Researcher: The target is a carboxypeptidase regulatory-like domain-containing protein from Pirellulaceae, possibly just one domain of it: MKTVIPSWIVPALLLLGLTGCGSGNSGTVSGTLTVDGEPSGGYFVYFEPTDGNAEAVGGAVADGSYSLTYGRGSTQIPVGEYRVYVTPTDLIDNVPMPKVKVEADYLNRDKTTLVKKVEAGTNVIDLEIPSRKGK

The starting design is a 91-residue minibinder: SLEEIKQLIKNIKFFIKDTKDFFKMVAKNAKRIKKAAEKVKKGKDPKKDLQDLKDLMRRVERKTRFAAGMLKRTARAIKEQYLEILRKLLQ

In silico complex, binder last:
């Protein structure tokens, strides 16, 4: 399909205009995901602001390592407190399914006990999650 | 400058592609939900199949919210780039 800039793109860009100035403070976030102490891939990590402020940020876990992105081309994550949960990647992402399943509460934004604080500068945040017994 | 305008247009093209990919994901996930719902109706274990449907819907909701957030933040970055170019042109 040949890509053409449709006329509705101009109005959509204009609708973006109403947010105030952002705060000055942000940081990068990376780290590991371990399940029962072993590095795990096949998960996507979500960091969702606990202050109800918007959509989660996230990143895919590759070979037990992840990093967060904020938007296309940005790795600067706003300072704040985040609820952390994971989900197996689905077929859309073309990433292998995880070999080990995590405890169910960590798949659920409302039940996860992982709360992490992002500060200005470089944040290395390692996530350790128990596996699920008896699938 | 002309280079800034070229970069803006390039970023808009990326945004258009990301938007198309988002709607493809939404369409695929709608099909997955429909299939899971049909399995509940016709399956041999509706209790398990209903739980699978609930789990699928939760995963779909989370992926959709994340992708929408990425689109929103990307669009905001494009707007900021556009406003900076406009500011320079009006000097």
């Amino acid at each position: 399909m040949k890509t053409v800039i449709p006329s509705w793109i101009v109005p959509a860009l204009l609708l973006l205009g109403l947010t105030g100035c952002g705060s000055g403070n942000s940081g990068t976030v990376s780290g590991t995901l371990t399940v029962d102490g072993e590095p795990s891939g096949g998960y996507f990590v979500y960091f969702e602001p606990t202050d109800g402020n918007a959509e989660a940020v996230g990143g895919a876990v590759a070979d037990g390592s992840y990093s967060l992105t904020y938007g296309r081309g940005s790795t600067q994550i706003p300072v704040g407190e985040y609820r952390v949960y994971v989900t197996p990647t689905d077929l859309i992402d073309n990433v292998p399914m995880p070999k080990v399943k995590v405890e169910a509460d960590y798949l659920n934004r409302d039940k996860t006990t992982l709360v992490k604080k992002v500060e200005a500068g470089t944040n290395v945040i390692d996530l350790e999650i128990p596996s699920r017994k008896g699938k | 400058s002309l280079e800034e305008i070229k970069q803006l247009i390039k970023n808009i093209k990326f945004f258009i592609k990301d938007t198309k990919d988002f709607f493809k994901m939404v369409a695929k996930n709608a099909k997955r939900i429909k299939k899971a719902a049909e399995k509940v109706k016709k399956g041999k274990d509706p209790k398990k199949d209903l739980q699978d449907l609930k789990d699928l819907m939760r995963r779909v909701e989370r992926k959709t919210r994340f992708a929408a957030g990425m689109l929103k933040r990307t669009a905001r970055a494009i707007k900021e780039q556009y406003l900076e170019i406009l500011r320079k042109l009006l000097q």

How does it sit?

Modeller: The binder's second helix lies across the target's strands and neighbouring loops, with binder F66 on target F44, Y46, V57 and G58. Its first helix reaches target R72 and I92. These structures, and every change in binding we discuss, are computed predictions without experimental confirmation.

Researcher: Binder R73 hydrogen-bonds to the backbone of target A56 and Y70 and rests against Y70. What does R73→F do?

Modeller: The predicted effect is negative, and the mutant has no reliable pose. Phenylalanine can pack but cannot donate hydrogen bonds, which this loop backbone probably needs.

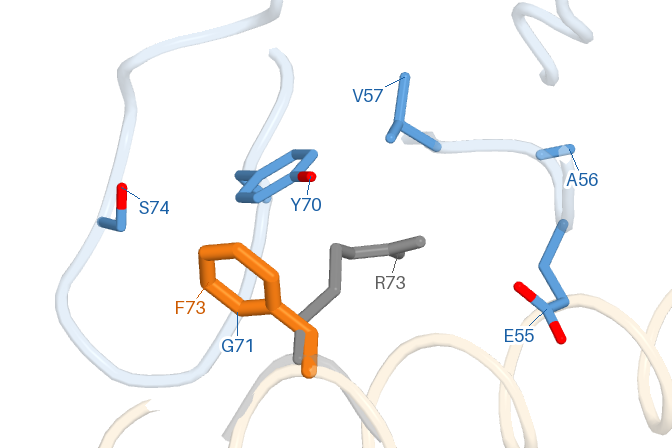
R73→F overlaid on the earlier pose near target E55, A56 and Y70, with the old side chain gray, the new one orange and target residues blue. Dashes in these pictures mark polar contacts in a single prediction; the discussion ignores those that don't recur across predictions.

Researcher: In the first helix, binder R32 lies against target I92. What about R32→N?

Modeller: Predicted affinity falls, with no dependable placement of the binder. Asparagine may be too short to reach that loop.

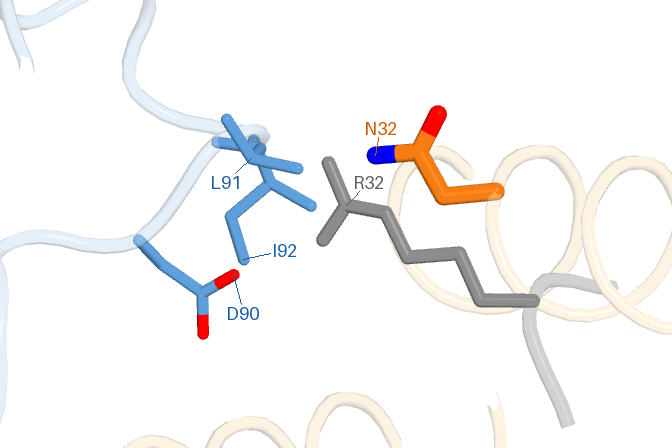
R32→N beside target D90, L91 and I92.

Researcher: Binder M70, in the second helix, packs against target T69, Y70 and G71. And M70→Q?

Modeller: The modelled interaction gets much stronger. Glutamine hydrogen-bonds to the backbone of target T69 and G71 and to the T69 side chain. Its amide likely satisfies polar groups that methionine only covers. Binder R73 trades its backbone bond to target Y70 for one to E55, and binder K63 loses a salt bridge to target D93. This becomes the best design so far, and later mutants build on it.

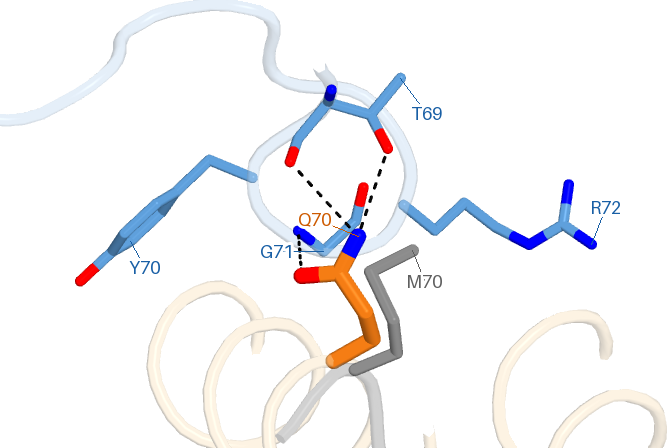
M70→Q with target T69, Y70, G71 and R72.

Researcher: Binder F14 rests on target R72, while binder L56 only grazes target L91. What happens with F14→V plus L56→P?

Modeller: Predicted affinity falls sharply, and no convincing pose emerges. Valine offers arginine less surface, and proline probably disrupts the second helix. Either could be responsible.

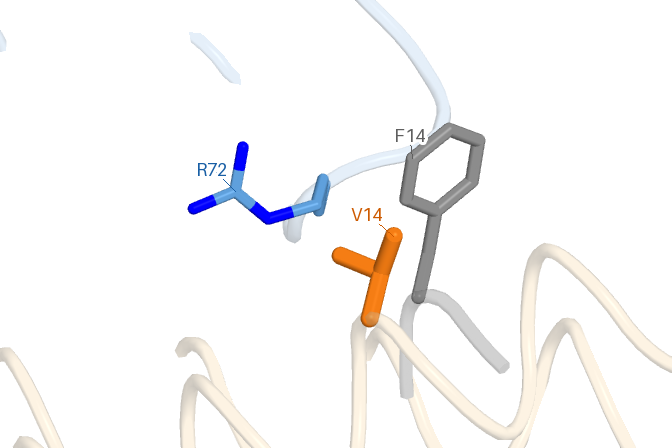
F14→V next to target R72.

Researcher: Binder R32 now packs on target L91, bonds to its backbone and pairs with D93. Binder R73 bonds to the backbone of target E55 and A56 and touches E55 and Y70. What about R32→N with R73→K?

Modeller: The pair is predicted to weaken binding greatly, leaving the pose uncertain. Lysine keeps the charge but lacks arginine's broad hydrogen-bonding head. Still, R32→N is unfavorable alone in the starting design, so lysine's share is unclear.

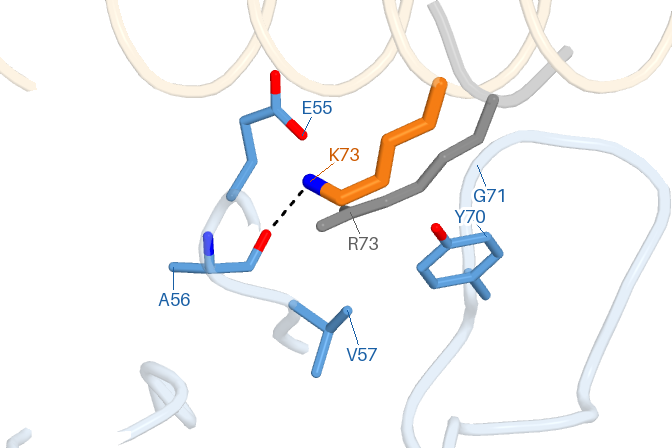
R73→K near target E55, A56 and Y70.

Researcher: Binder R65, in the second helix, sits close to another positive charge, target R109. How does R65→E fare?

Modeller: The modelled interaction gets weaker, even though glutamate forms a salt bridge with target R109. Binder Q70 loses its bond to the backbone of target T69, which may outweigh the new pairing, but the contacts don't settle the cause.

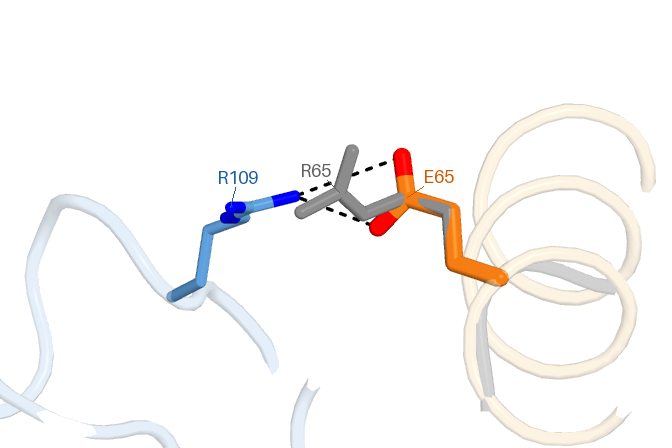
R65→E beside target R109, with the old binder overlaid on the new pose.

Researcher: Binder K28, in the first helix, has a salt bridge to target D93, and binder R73 holds the backbone of target E55 and A56. What do K28→T and R73→Q do together?

Modeller: The predicted effect is strongly negative, with no trustworthy pose. Both mutations shorten a side chain and remove a positive charge near an acidic target residue. Their contributions can't be separated.

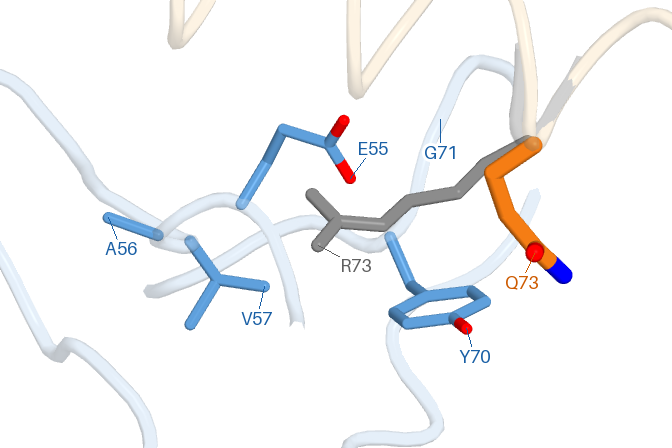
R73→Q overlaid on the earlier pose near target E55, A56 and Y70.

Researcher: Take binder F66, on target F44, Y46, V57 and G58, and again R73, at target E55, A56 and Y70. What about F66→I with R73→L?

Modeller: Predicted affinity drops steeply, and the binder finds no clear position. Isoleucine lacks a flat face for the strands, and leucine cannot hydrogen-bond to the loop. Both are plausible causes.

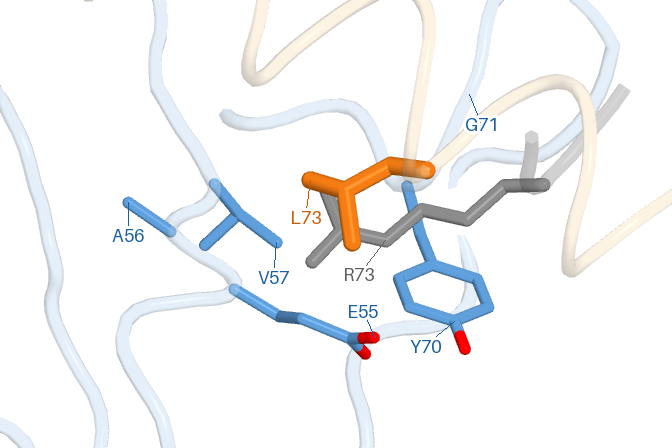
R73→L among target E55, A56, V57 and Y70.

Researcher: Binder K72, in the second helix, makes a salt bridge with target E55. And K72→V?

Modeller: That is predicted to weaken binding. Valine keeps no lasting contact with the target. Binder R65 picks up a salt bridge to target E55, apparently without making up the loss.

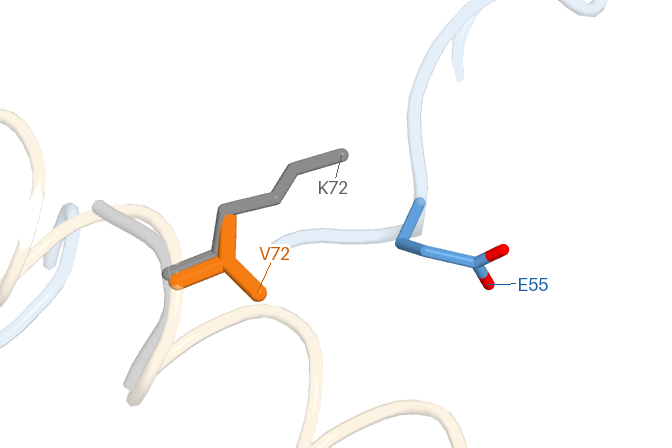
K72→V beside target E55.

Researcher: Back to binder R32, with its contacts to target L91 and D93. What does R32→Q give?

Modeller: A weaker modelled interaction. Glutamine merely brushes target L91, and binder R62 also loses a bond to the backbone of target L107. As with asparagine, a shorter, neutral side chain seems a poor match for this acidic loop.

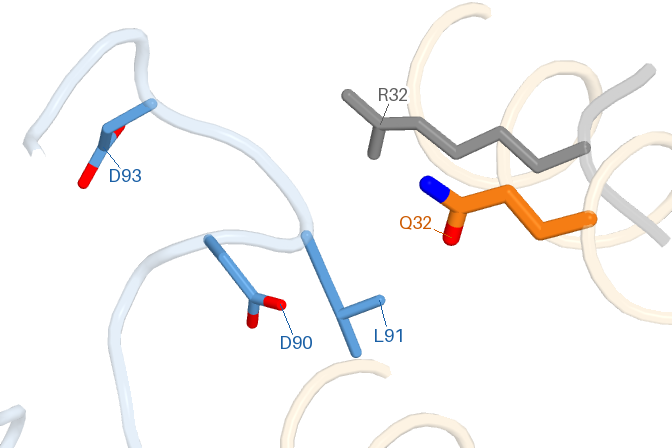
R32→Q near target D90, L91 and D93.

Researcher: Binder Q70 hydrogen-bonds to target T69 and G71. What happens with Q70→G?

Modeller: Predicted affinity falls a long way, and the pose becomes unreliable. Glycine offers neither glutamine's bonds nor methionine's packing, and it may also loosen the helix.

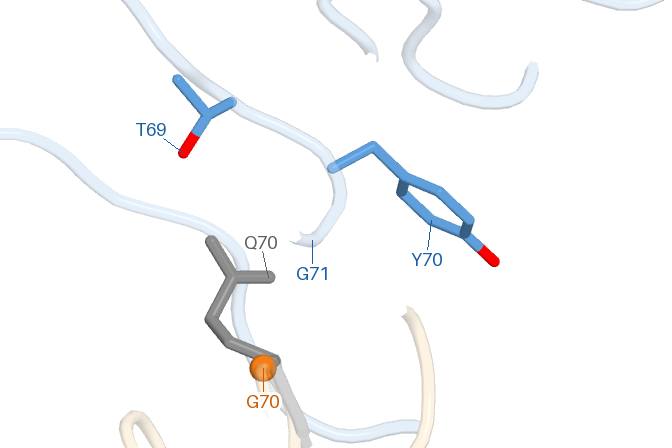
Q70→G overlaid on the earlier pose at target T69, Y70 and G71.

Researcher: Binder D18, in the first helix, forms a salt bridge with target R72. How about D18→F?

Modeller: The modelled interaction gets far weaker, without a credible pose. A ring can stack on arginine, but here the loss of the opposite charge, or the added bulk, probably matters more.

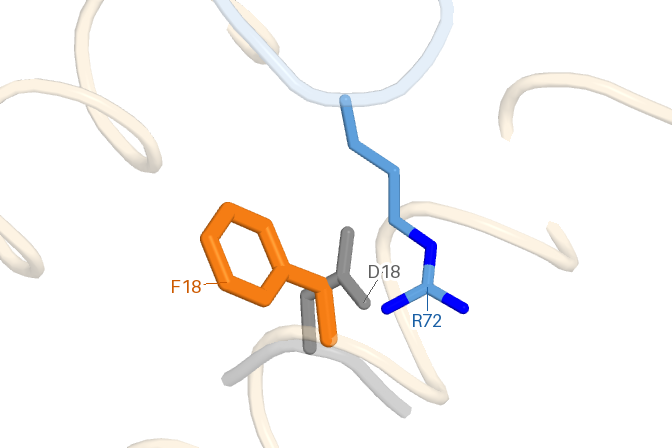
D18→F next to target R72.

Researcher: Binder K28 pairs with target D93, and binder F66 covers target F44, Y46, V57 and G58. What about K28→R with F66→Y?

Modeller: The predicted effect is positive, and both mutations carry forward into the best design so far. Tyrosine covers the same patch, while R28 has no persistent contact in this model. The contacts don't explain the gain, and neither mutation can be credited alone.

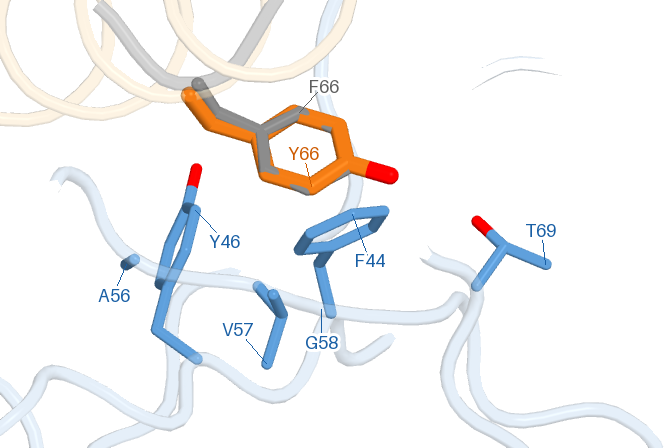
F66→Y against target F44, Y46, V57 and G58.

Researcher: Binder R73 still bonds to the backbone of target E55 and A56 and leans on Y70. What does R73→A do?

Modeller: It is predicted to weaken binding severely, and no firm pose remains. With only this position changed, the result suggests that arginine's reach and hydrogen bonds anchor the helix.

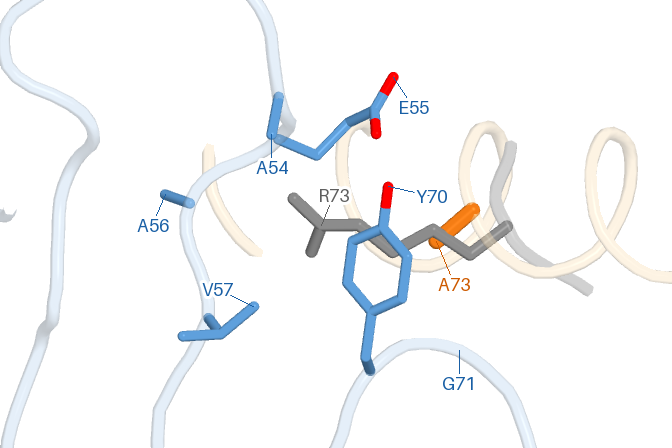
R73→A near target E55, A56 and Y70.

Researcher: Binder R62, in the second helix, packs on target Y85, close to the like charge of target R109. And R62→H?

Modeller: Predicted affinity rises, making this the best design so far. Histidine nestles against target Y46, Y85, N108 and R109, and binder R58 gains contact with target N108. A compact, mostly neutral ring likely fits the tyrosines while easing repulsion.

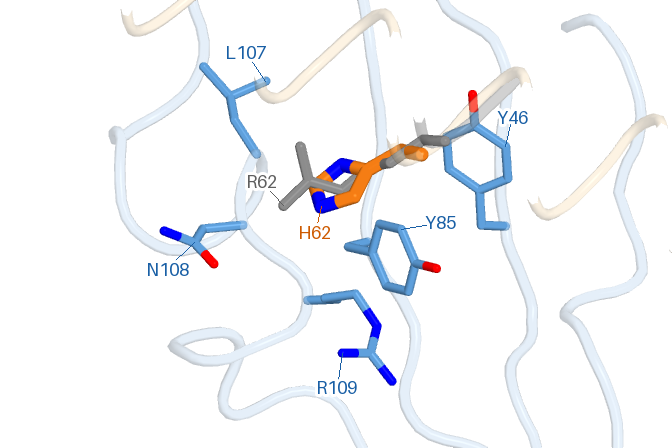
R62→H among target Y46, Y85, N108 and R109.

Researcher: Binder R58, in the same helix, bonds to the backbone of target L107 and lies along L107 and N108. What about R58→N?

Modeller: The predicted effect is negative. Asparagine hardly reaches target N108 and loses L107, so length probably matters here.

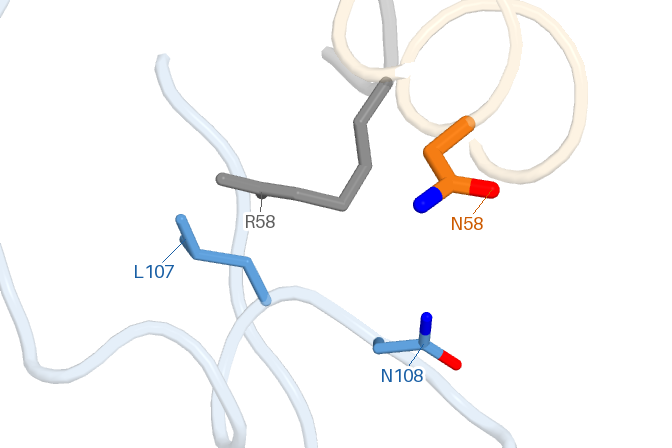
R58→N beside target L107 and N108.

Researcher: Binder D18 pairs with target R72, and binder H62 sits against target Y46, Y85, N108 and R109. How do D18→E and H62→D fare together?

Modeller: The modelled interaction gets much weaker, and the pose shifts. E18 touches target R72 without a salt bridge. D62 hydrogen-bonds to target Y85 and pairs with R109, and further salt bridges form to target R109 and E55. However, binder Q70 loses its T69 backbone bond and G71 packing, and binder R58 loses its packing on N108. The new charge pairs seem not to repay those losses, though either mutation could drive the shift.

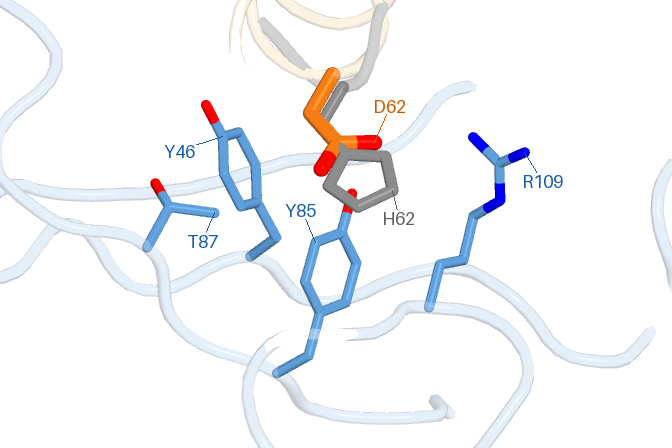
H62→D near target Y46, Y85 and R109, with the old binder overlaid on the new pose.

Researcher: Binder R59, in the second helix, has a salt bridge to target D90. What does R59→Y do?

Modeller: Predicted affinity stays about the same, so the best design so far keeps arginine. Tyrosine packs against target L91 instead, and binder K63 loses its backbone hydrogen bond to target Y46. The new packing may roughly offset the lost polar contacts.

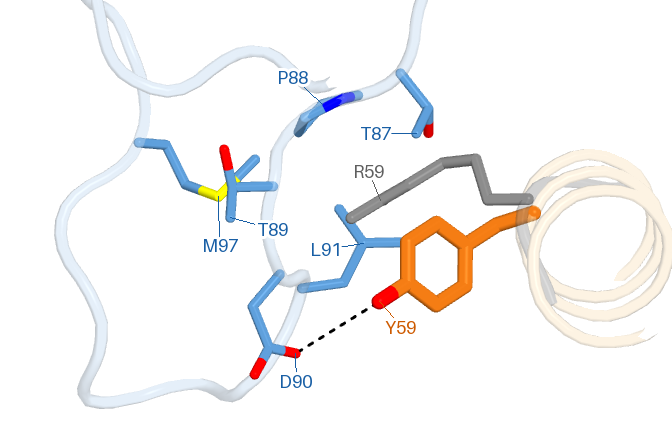
R59→Y near target D90, L91 and M97.

Researcher: Binder R32 now bonds to the backbone of target D90 and L91 and packs on L91, while binder Y66 covers target F44, Y46, V57 and G58. What about R32→H with Y66→L?

Modeller: Together they are predicted to weaken binding greatly, with no well-defined pose. Histidine has less reach, and leucine lacks an aromatic face. Either loss could account for it.

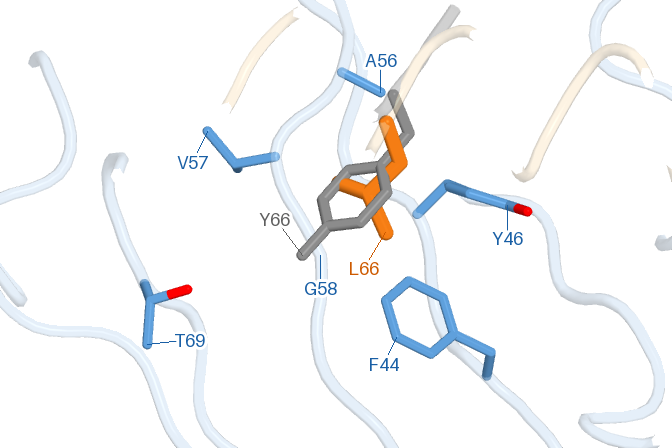
Y66→L overlaid on the earlier pose at target F44, Y46, V57 and G58.

Researcher: Which design is best overall?

Modeller: The one carrying K28→R, R62→H, F66→Y and M70→Q. Its predicted affinity is far above the starting design's, and its modelled interface is confident, with binder R28 paired to target D93 in this structure. Its sequence is: SLEEIKQLIKNIKFFIKDTKDFFKMVARNAKRIKKAAEKVKKGKDPKKDLQDLKDLMRRVEHKTRYAAGQLKRTARAIKEQYLEILRKLLQ

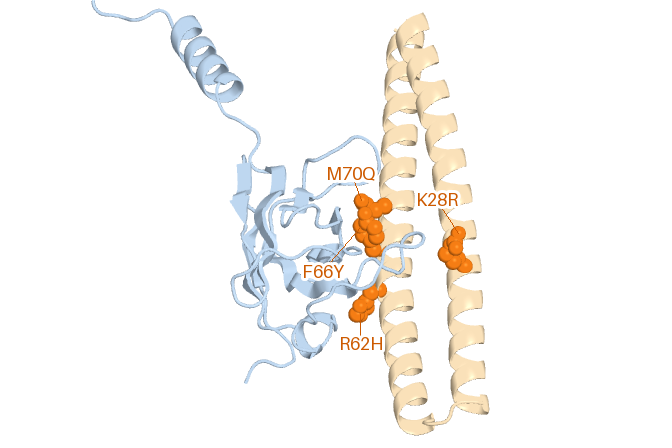
The whole final complex, with the target pale blue, the binder pale orange and side chains that differ from the start as orange spheres.

Researcher: So what does this target want from a binder?

Modeller: The predictions favor a helix that presents hydrogen-bonding side chains to the target's loop backbone: glutamine at binder position 70 for target T69 and G71, and arginine at 73 for target E55 and A56. They favor a compact ring at binder 62 beside target Y46 and Y85. An aromatic at binder 66 appears to suit the strands, though that position only changes alongside others.

Around that centre, the predictions favor long arginines at binder 32 and 58, reaching target L91 and L107, lysine at binder 72 for target E55, and aspartate at binder 18 for target R72. Binder 59 accepts arginine or tyrosine. They argue against shortening the anchoring side chains, replacing them with hydrophobic ones, and probably placing proline in the helix. They also caution against adding acids to pair with target R109, since both mutants that do so bind less well in the models and lose a backbone bond from binder Q70.